# Design review: a minibinder against a nuclear transport factor 2 family protein

The target is a nuclear transport factor 2 family protein from Pseudomonadota.

Target sequence: MILEEERNLTVSRLYEELYNSDIERFVAECYTTGCVVNGGFIRGHEQFIQVERDVLAAAPKRKMRVDRRHVTGKVVVVEAVLLDPEQGDDWNLPFCAVLTCRDGKIAADWTYADFSKWPGLTGL

Starting binder: EVSKTALIFLILIYFNDPDMFDFVAAKYGEDEALKELLKLVDELNLEGLKSILEKYKKEYEEYKKENQ

All structures and binding effects here are computed rather than measured, and could be mistaken.

## 1. E1S and V2P

Both substitutions fall in the binder's N-terminal loop, where neither original residue keeps contact with the target. Predicted target engagement improves over the starting design, and both are carried forward. Binder P2 now rests against target G123, and binder F21 picks up target G39, while S1 stays free. Proline may help by stiffening the approach to helix 1, though its effect is not isolated.

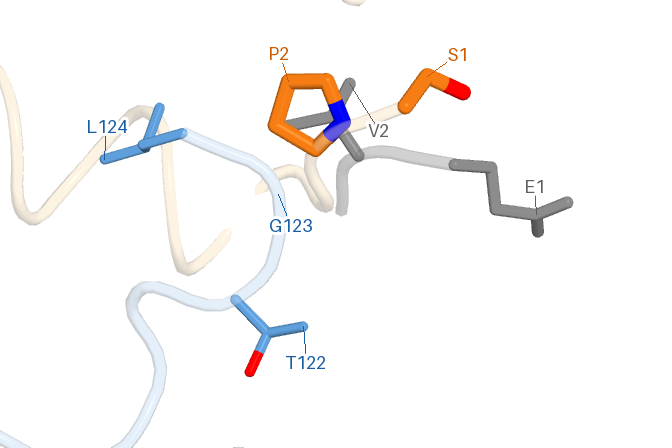
V2P and E1S near target T122, G123 and L124, with old side chains gray, new ones orange and target residues blue. Dashes in these pictures mark polar contacts in a single prediction; the text counts only contacts that most of the models share.

## 2. T5S, F9I and N16F

On binder helix 1, T5 touches target V51 and hydrogen-bonds to D54, F9 nestles among target V51, V55, F115, W118, G120 and L121, and N16 grazes the target around A113. This variant should bind far less tightly than the best design so far, and is dropped. It cannot be placed reliably on the target. Shrinking two well-seated side chains may be responsible, but N16F could contribute.

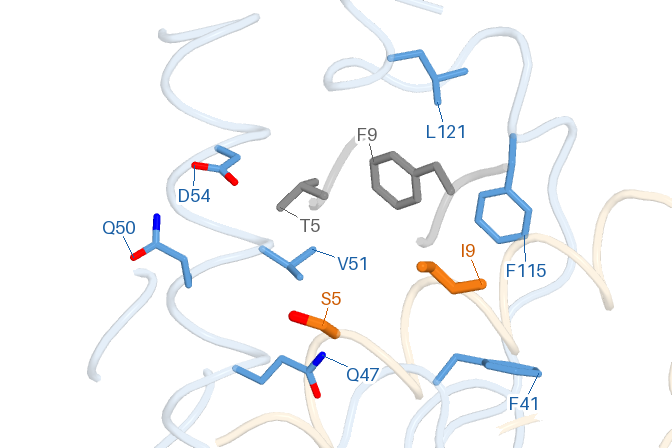
F9I and T5S overlaid on the earlier pose, with target V51, D54, F115 and L121.

## 3. P18R and L34H

Binder P18, in helix 2, lies against target Y112, and binder L34, in helix 3, against target F41. The variant shows much poorer predicted binding and is set aside. No dependable binding mode emerges. The histidine ring may fit badly beside F41, although this pair alone cannot assign blame.

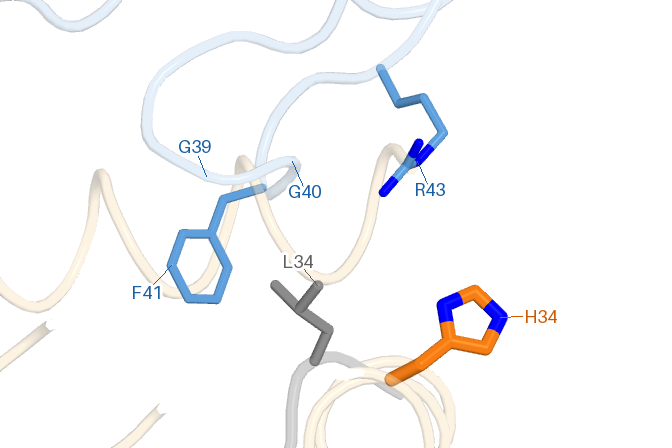
L34H overlaid on the earlier pose, with target G39, G40, F41 and R43.

## 4. I8F, E30P and L37I

Binder I8 contacts target I42, while in helix 3, E30 skims target G39 and L37 meets target F41. Once these substitutions are made, the binder is expected to grip far more loosely than the best design so far, so none is kept. F8 spreads across target F41, I42, Q47 and V51, I37 retains F41, and P30 makes no lasting contact. Binder P2 loses target G123, and binder L12 loses target F41. The larger ring may displace its neighbors, and proline may disturb helix 3.

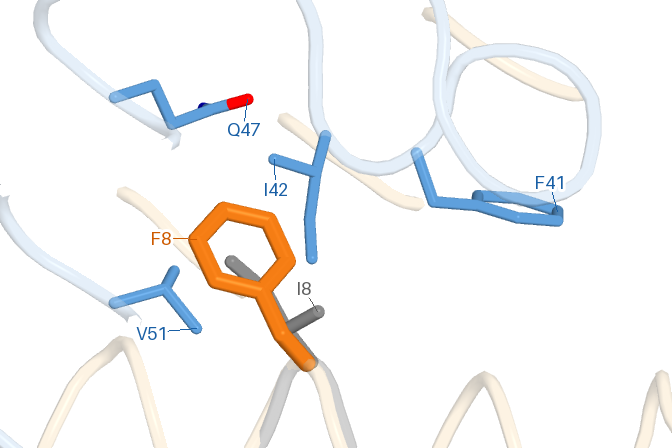
I8F with target F41, I42, Q47 and V51.

## 5. P2Y and F15W

Binder P2 sits against target G123, and F15 in helix 1 against target F41. Predicted engagement falls sharply relative to the best design so far, which stays in place. The modelled complex is too uncertain to give contacts. Tryptophan may crowd the side chains around F41, and tyrosine gives up any rigidity that proline supplies.

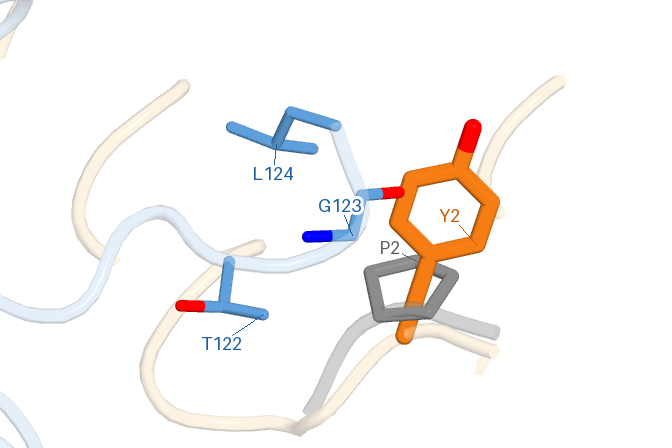
P2Y overlaid on the earlier pose, with target T122, G123 and L124.

## 6. T5A and F21L

Binder T5 hydrogen-bonds to target D54, and F21 in helix 2 touches target G39, F41 and W110. The variant should bind much less tightly than the best design so far, and is rejected. Its position on the target is unresolved. Alanine has no hydroxyl and leucine no aromatic ring, and either loss could matter.

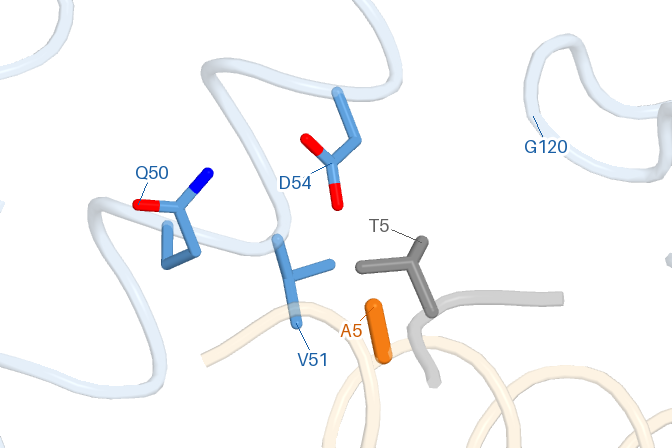
T5A overlaid on the earlier pose, with target Q50, V51, D54 and G120.

## 7. A6I, F9I and N16F

Binder A6 meets target L121 and L124, F9 fills the hydrophobic pocket around target W118, and N16 lightly brushes target T111 to A113 and F115. The variant shows far poorer predicted binding and is discarded. No trustworthy placement is found. It shares F9I and N16F with variant 2, casting suspicion on that pair without separating them or clearing A6I.

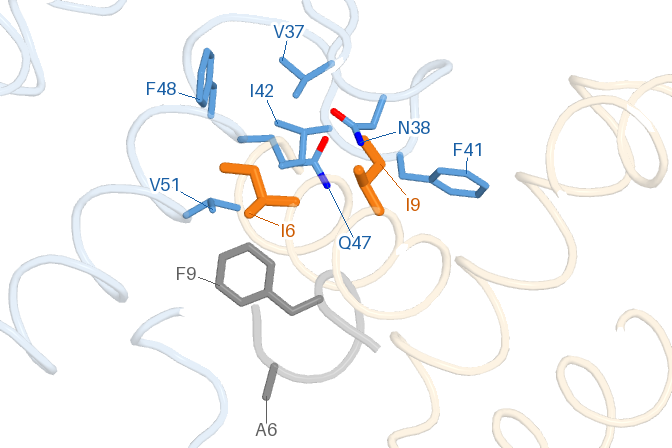
F9I and A6I overlaid on the earlier pose, with target residues including F41, I42 and V51.

## 8. T5E, P18M and L46F

Binder T5 engages target V51 and D54, P18 leans on target Y112, and L46 in helix 4 just reaches target L124. With these substitutions, the binder is predicted to grip much more loosely than the best design so far, and they are dropped. The new contacts cannot be read reliably. One plausible cause is that glutamate replaces a hydrogen-bond donor with a negative charge beside the acidic D54.

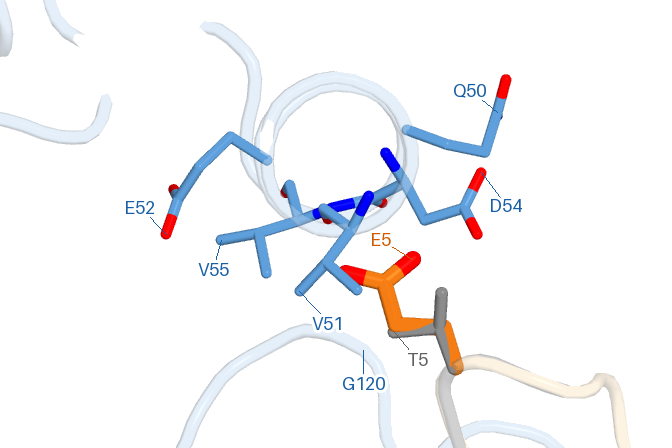
T5E overlaid on the earlier pose, with target V51, E52, D54 and V55.

## 9. F9V, L12D and I13V

Binder F9, L12 and I13 all touch target F115, with L12 also meeting target N38 and F41, and I13 target S116. Computed engagement is greatly reduced relative to the best design so far, and nothing is kept. The variant finds no convincing seat. Trimming two hydrophobic side chains and adding a carboxylate near aromatic rings probably undermines this face of helix 1.

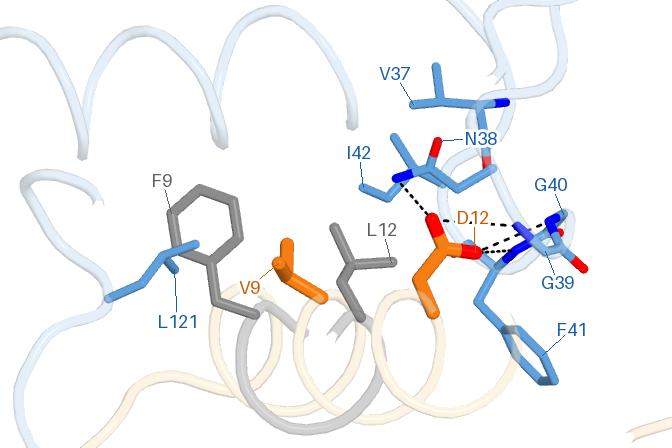
L12D and F9V with target N38, F41, I42 and L121.

## 10. A6P and L34W

Binder A6 lies beside target L121 and L124, and binder L34 beside target F41. This variant should bind far less tightly than the best design so far, and is left behind. Its docking is uncertain. Proline could distort helix 1, tryptophan could be too bulky next to F41, or both.

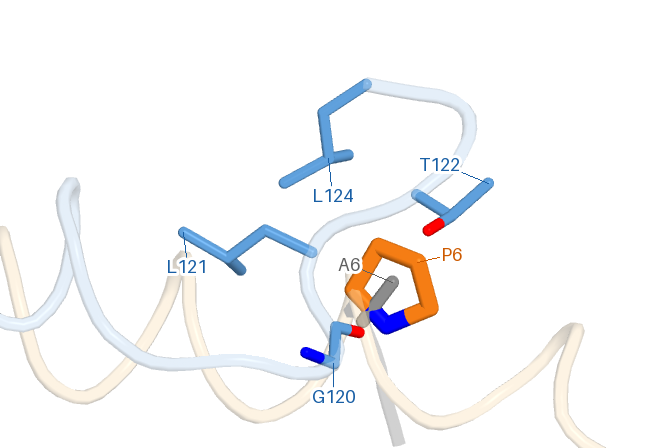
A6P overlaid on the earlier pose, with target G120, L121, T122 and L124.

## 11. L12M, I13Q and L34E

Binder L12 contacts target N38, F41 and F115, I13 contacts target F115 and S116, and L34 contacts target F41. The variant shows better predicted binding and becomes the best design so far.

M12 keeps target N38 and F115. Q13 hydrogen-bonds to target D114 and the backbone of F115, while E34 lies along target G40 and F41 and forms a salt bridge with R43. Binder N16 settles against target F115, though binder P2 and F21 lose target G123 and G39, respectively. The gain probably comes from pairing polar groups at the edge of the hydrophobic patch, but no substitution can be credited alone.

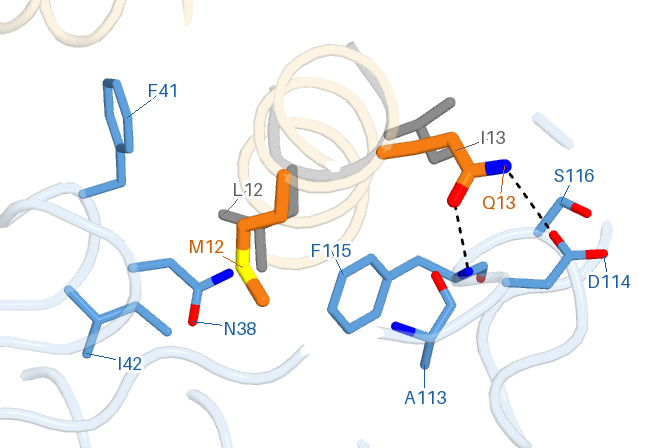
I13Q and L12M with target N38, F41, D114, F115 and S116.

## 12. M12F and F21N

Binder M12 touches target N38 and F115, and binder F21 spans target F41 and W110. Once both are replaced, the binder is expected to grip more loosely than the best design so far, so neither change stays. F12 adds target I42 to its contacts, but N21 loses F41 and only grazes W110. The lost aromatic packing may outweigh the added contact, or F12 may itself fit less well than flexible methionine.

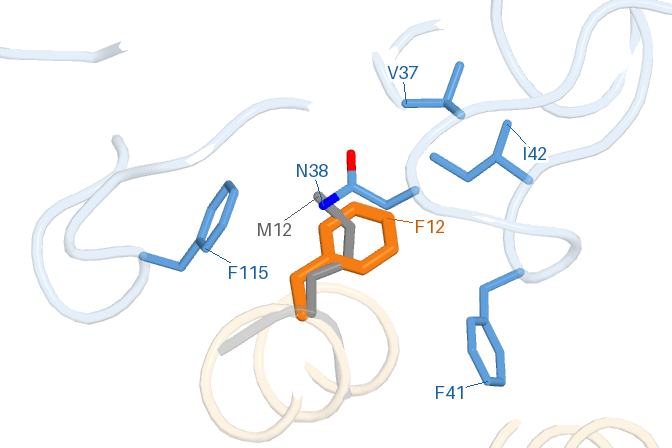
M12F with target N38, F41, I42 and F115.

## 13. I8V, F9Y and Q13F

Binder I8 meets target I42, F9 sits among target V51, F115, W118 and L121, and Q13 hydrogen-bonds to target D114 and F115. Predicted engagement drops steeply relative to the best design so far, and the variant is rejected. V8 adds target F41, and Y9 adds target V55 and G120. F13 touches target F115 and S116 without the hydrogen bonds, and binder N16 loses F115. Those losses, perhaps with the cost of burying a tyrosine hydroxyl, may outweigh the extra packing.

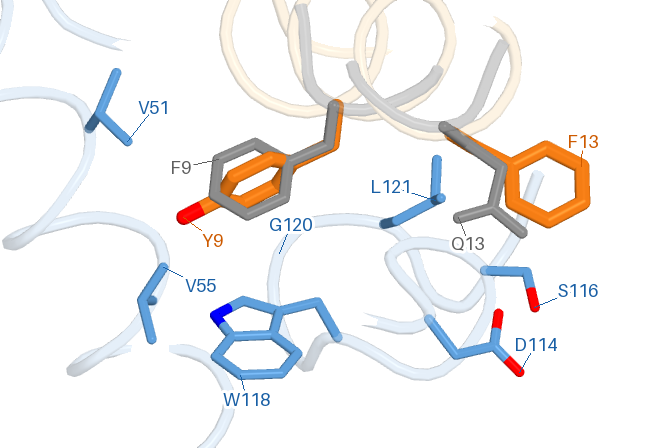
F9Y and Q13F with target V51, V55, D114, S116 and W118.

## 14. I8V, L10F and E30Y

Binder I8 rests on target I42, while binder L10 and E30 only skim target L124 and G39, respectively. The variant should bind less tightly than the best design so far, and is not kept. Yet V8 reaches both target F41 and I42, F10 settles on L124, and Y30 hydrogen-bonds to the backbone of G39. These added contacts do not explain the decline.

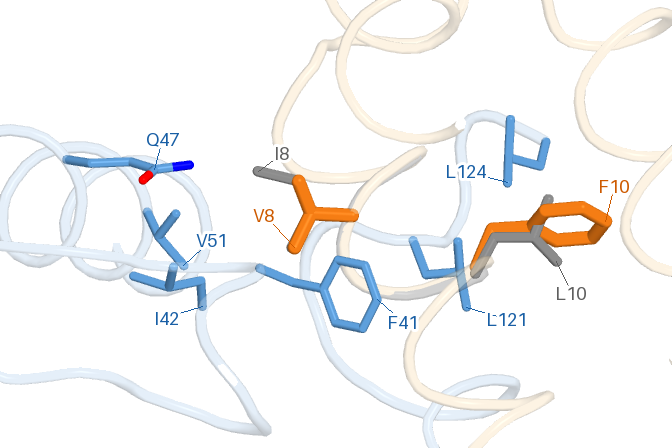
I8V and L10F with target F41, I42, L121 and L124.

## 15. P18R and A33M

Binder P18 touches target Y112, and A33 in helix 3 has no stable contact. The variant shows better predicted binding, and both substitutions are carried forward. R18 lies against target W110 as well as Y112, M33 reaches target F41, and binder E34 gains a hydrogen bond to the backbone of target G40. Longer side chains probably cover these aromatic rings better, though their shares are unknown. P18R also appears in variant 3, which points to L34H as the likelier problem there, albeit in a different background.

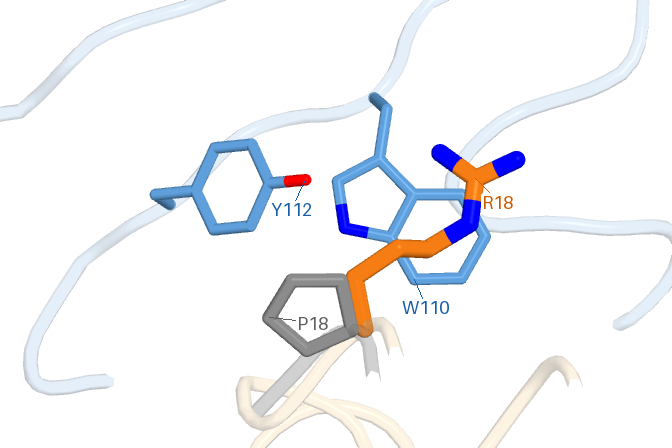
P18R with target W110 and Y112.

## 16. F15W, D31N and E34K

Binder F15 contacts target F41, D31 holds no target contact, and E34 engages target G40, F41 and R43. With these substitutions, the binder is predicted to grip more loosely than the best design so far, and they are dropped. W15 and K34 still touch F41, but binder F21 and M33 lose it, and N31 stays free. K34 hydrogen-bonds to the backbone of target G39 while bringing a positive charge close to R43. Binder A6 and F9 gain target L121 and G120, respectively. Charge repulsion and crowding by tryptophan are both plausible causes.

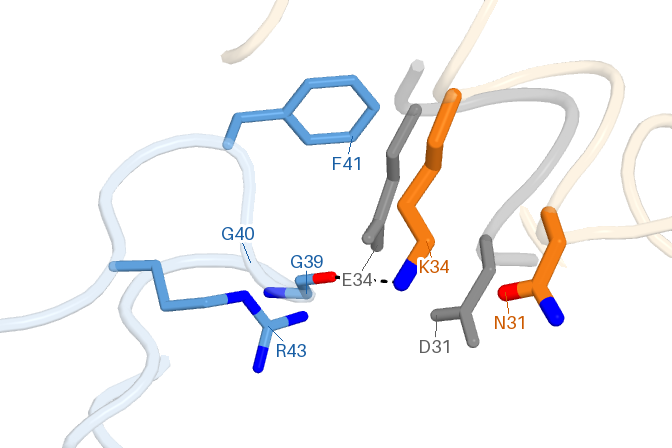
E34K and D31N with target G39, G40, F41 and R43.

## 17. P2L and D31W

In the best design so far, binder P2 touches target G123 and L124, and binder D31 remains free. Predicted engagement is comparable after the substitutions, and they are not adopted. L2 only brushes L124, and W31 just reaches target R43. Both positions seem peripheral, although opposing effects could cancel.

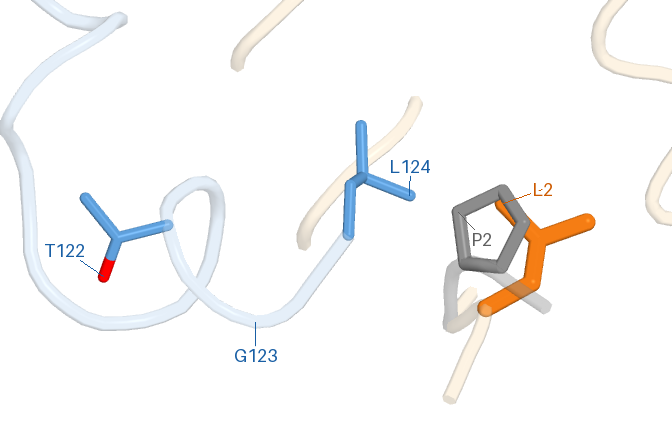
P2L with target T122, G123 and L124.

## The final design and what the target wants

Variant 15 is the best overall, carrying E1S, V2P, L12M, I13Q, P18R, A33M and L34E. Its predicted binding is far better than that of the starting design, and its interface is modelled with confidence.

Final binder: SPSKTALIFLIMQYFNDRDMFDFVAAKYGEDEMEKELLKLVDELNLEGLKSILEKYKKEYEEYKKENQ

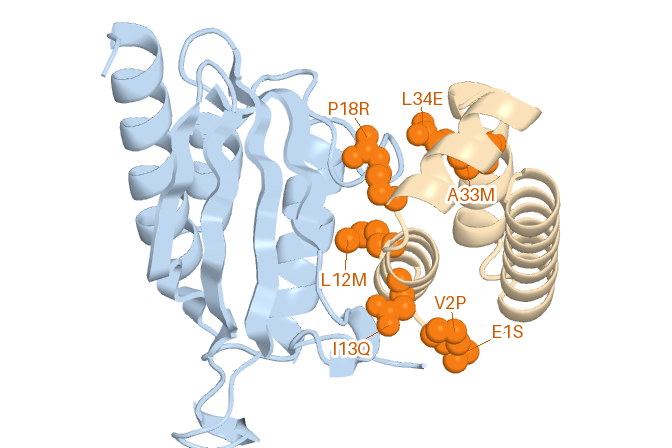
The final complex, with the target pale blue, the binder pale orange and side chains that differ from the start as orange spheres.

The predictions favor a hydrophobic center with matched polar edges. Binder F9 occupies the pocket of target V51, F115, W118 and L121, with I8 on target I42 and M12 on target N38 and F115. Binder I11, F15, F21, M33, L37 and L38 surround target F41 with nonpolar side chains. At the edges, the favored binder residues are threonine at 5 for target D54, glutamine at 13 for target D114 and the F115 backbone, arginine at 18 across target W110 and Y112, and glutamate at 34 for target R43.

The predictions disfavor every variant that replaces binder T5, I8, F9, F15 or F21, as well as those with proline at 6 or 30, aspartate at 12, or histidine, tryptophan or lysine at 34. Extra contact alone is a poor guide. Because every variant combines substitutions, these are changes to approach cautiously rather than individually established faults.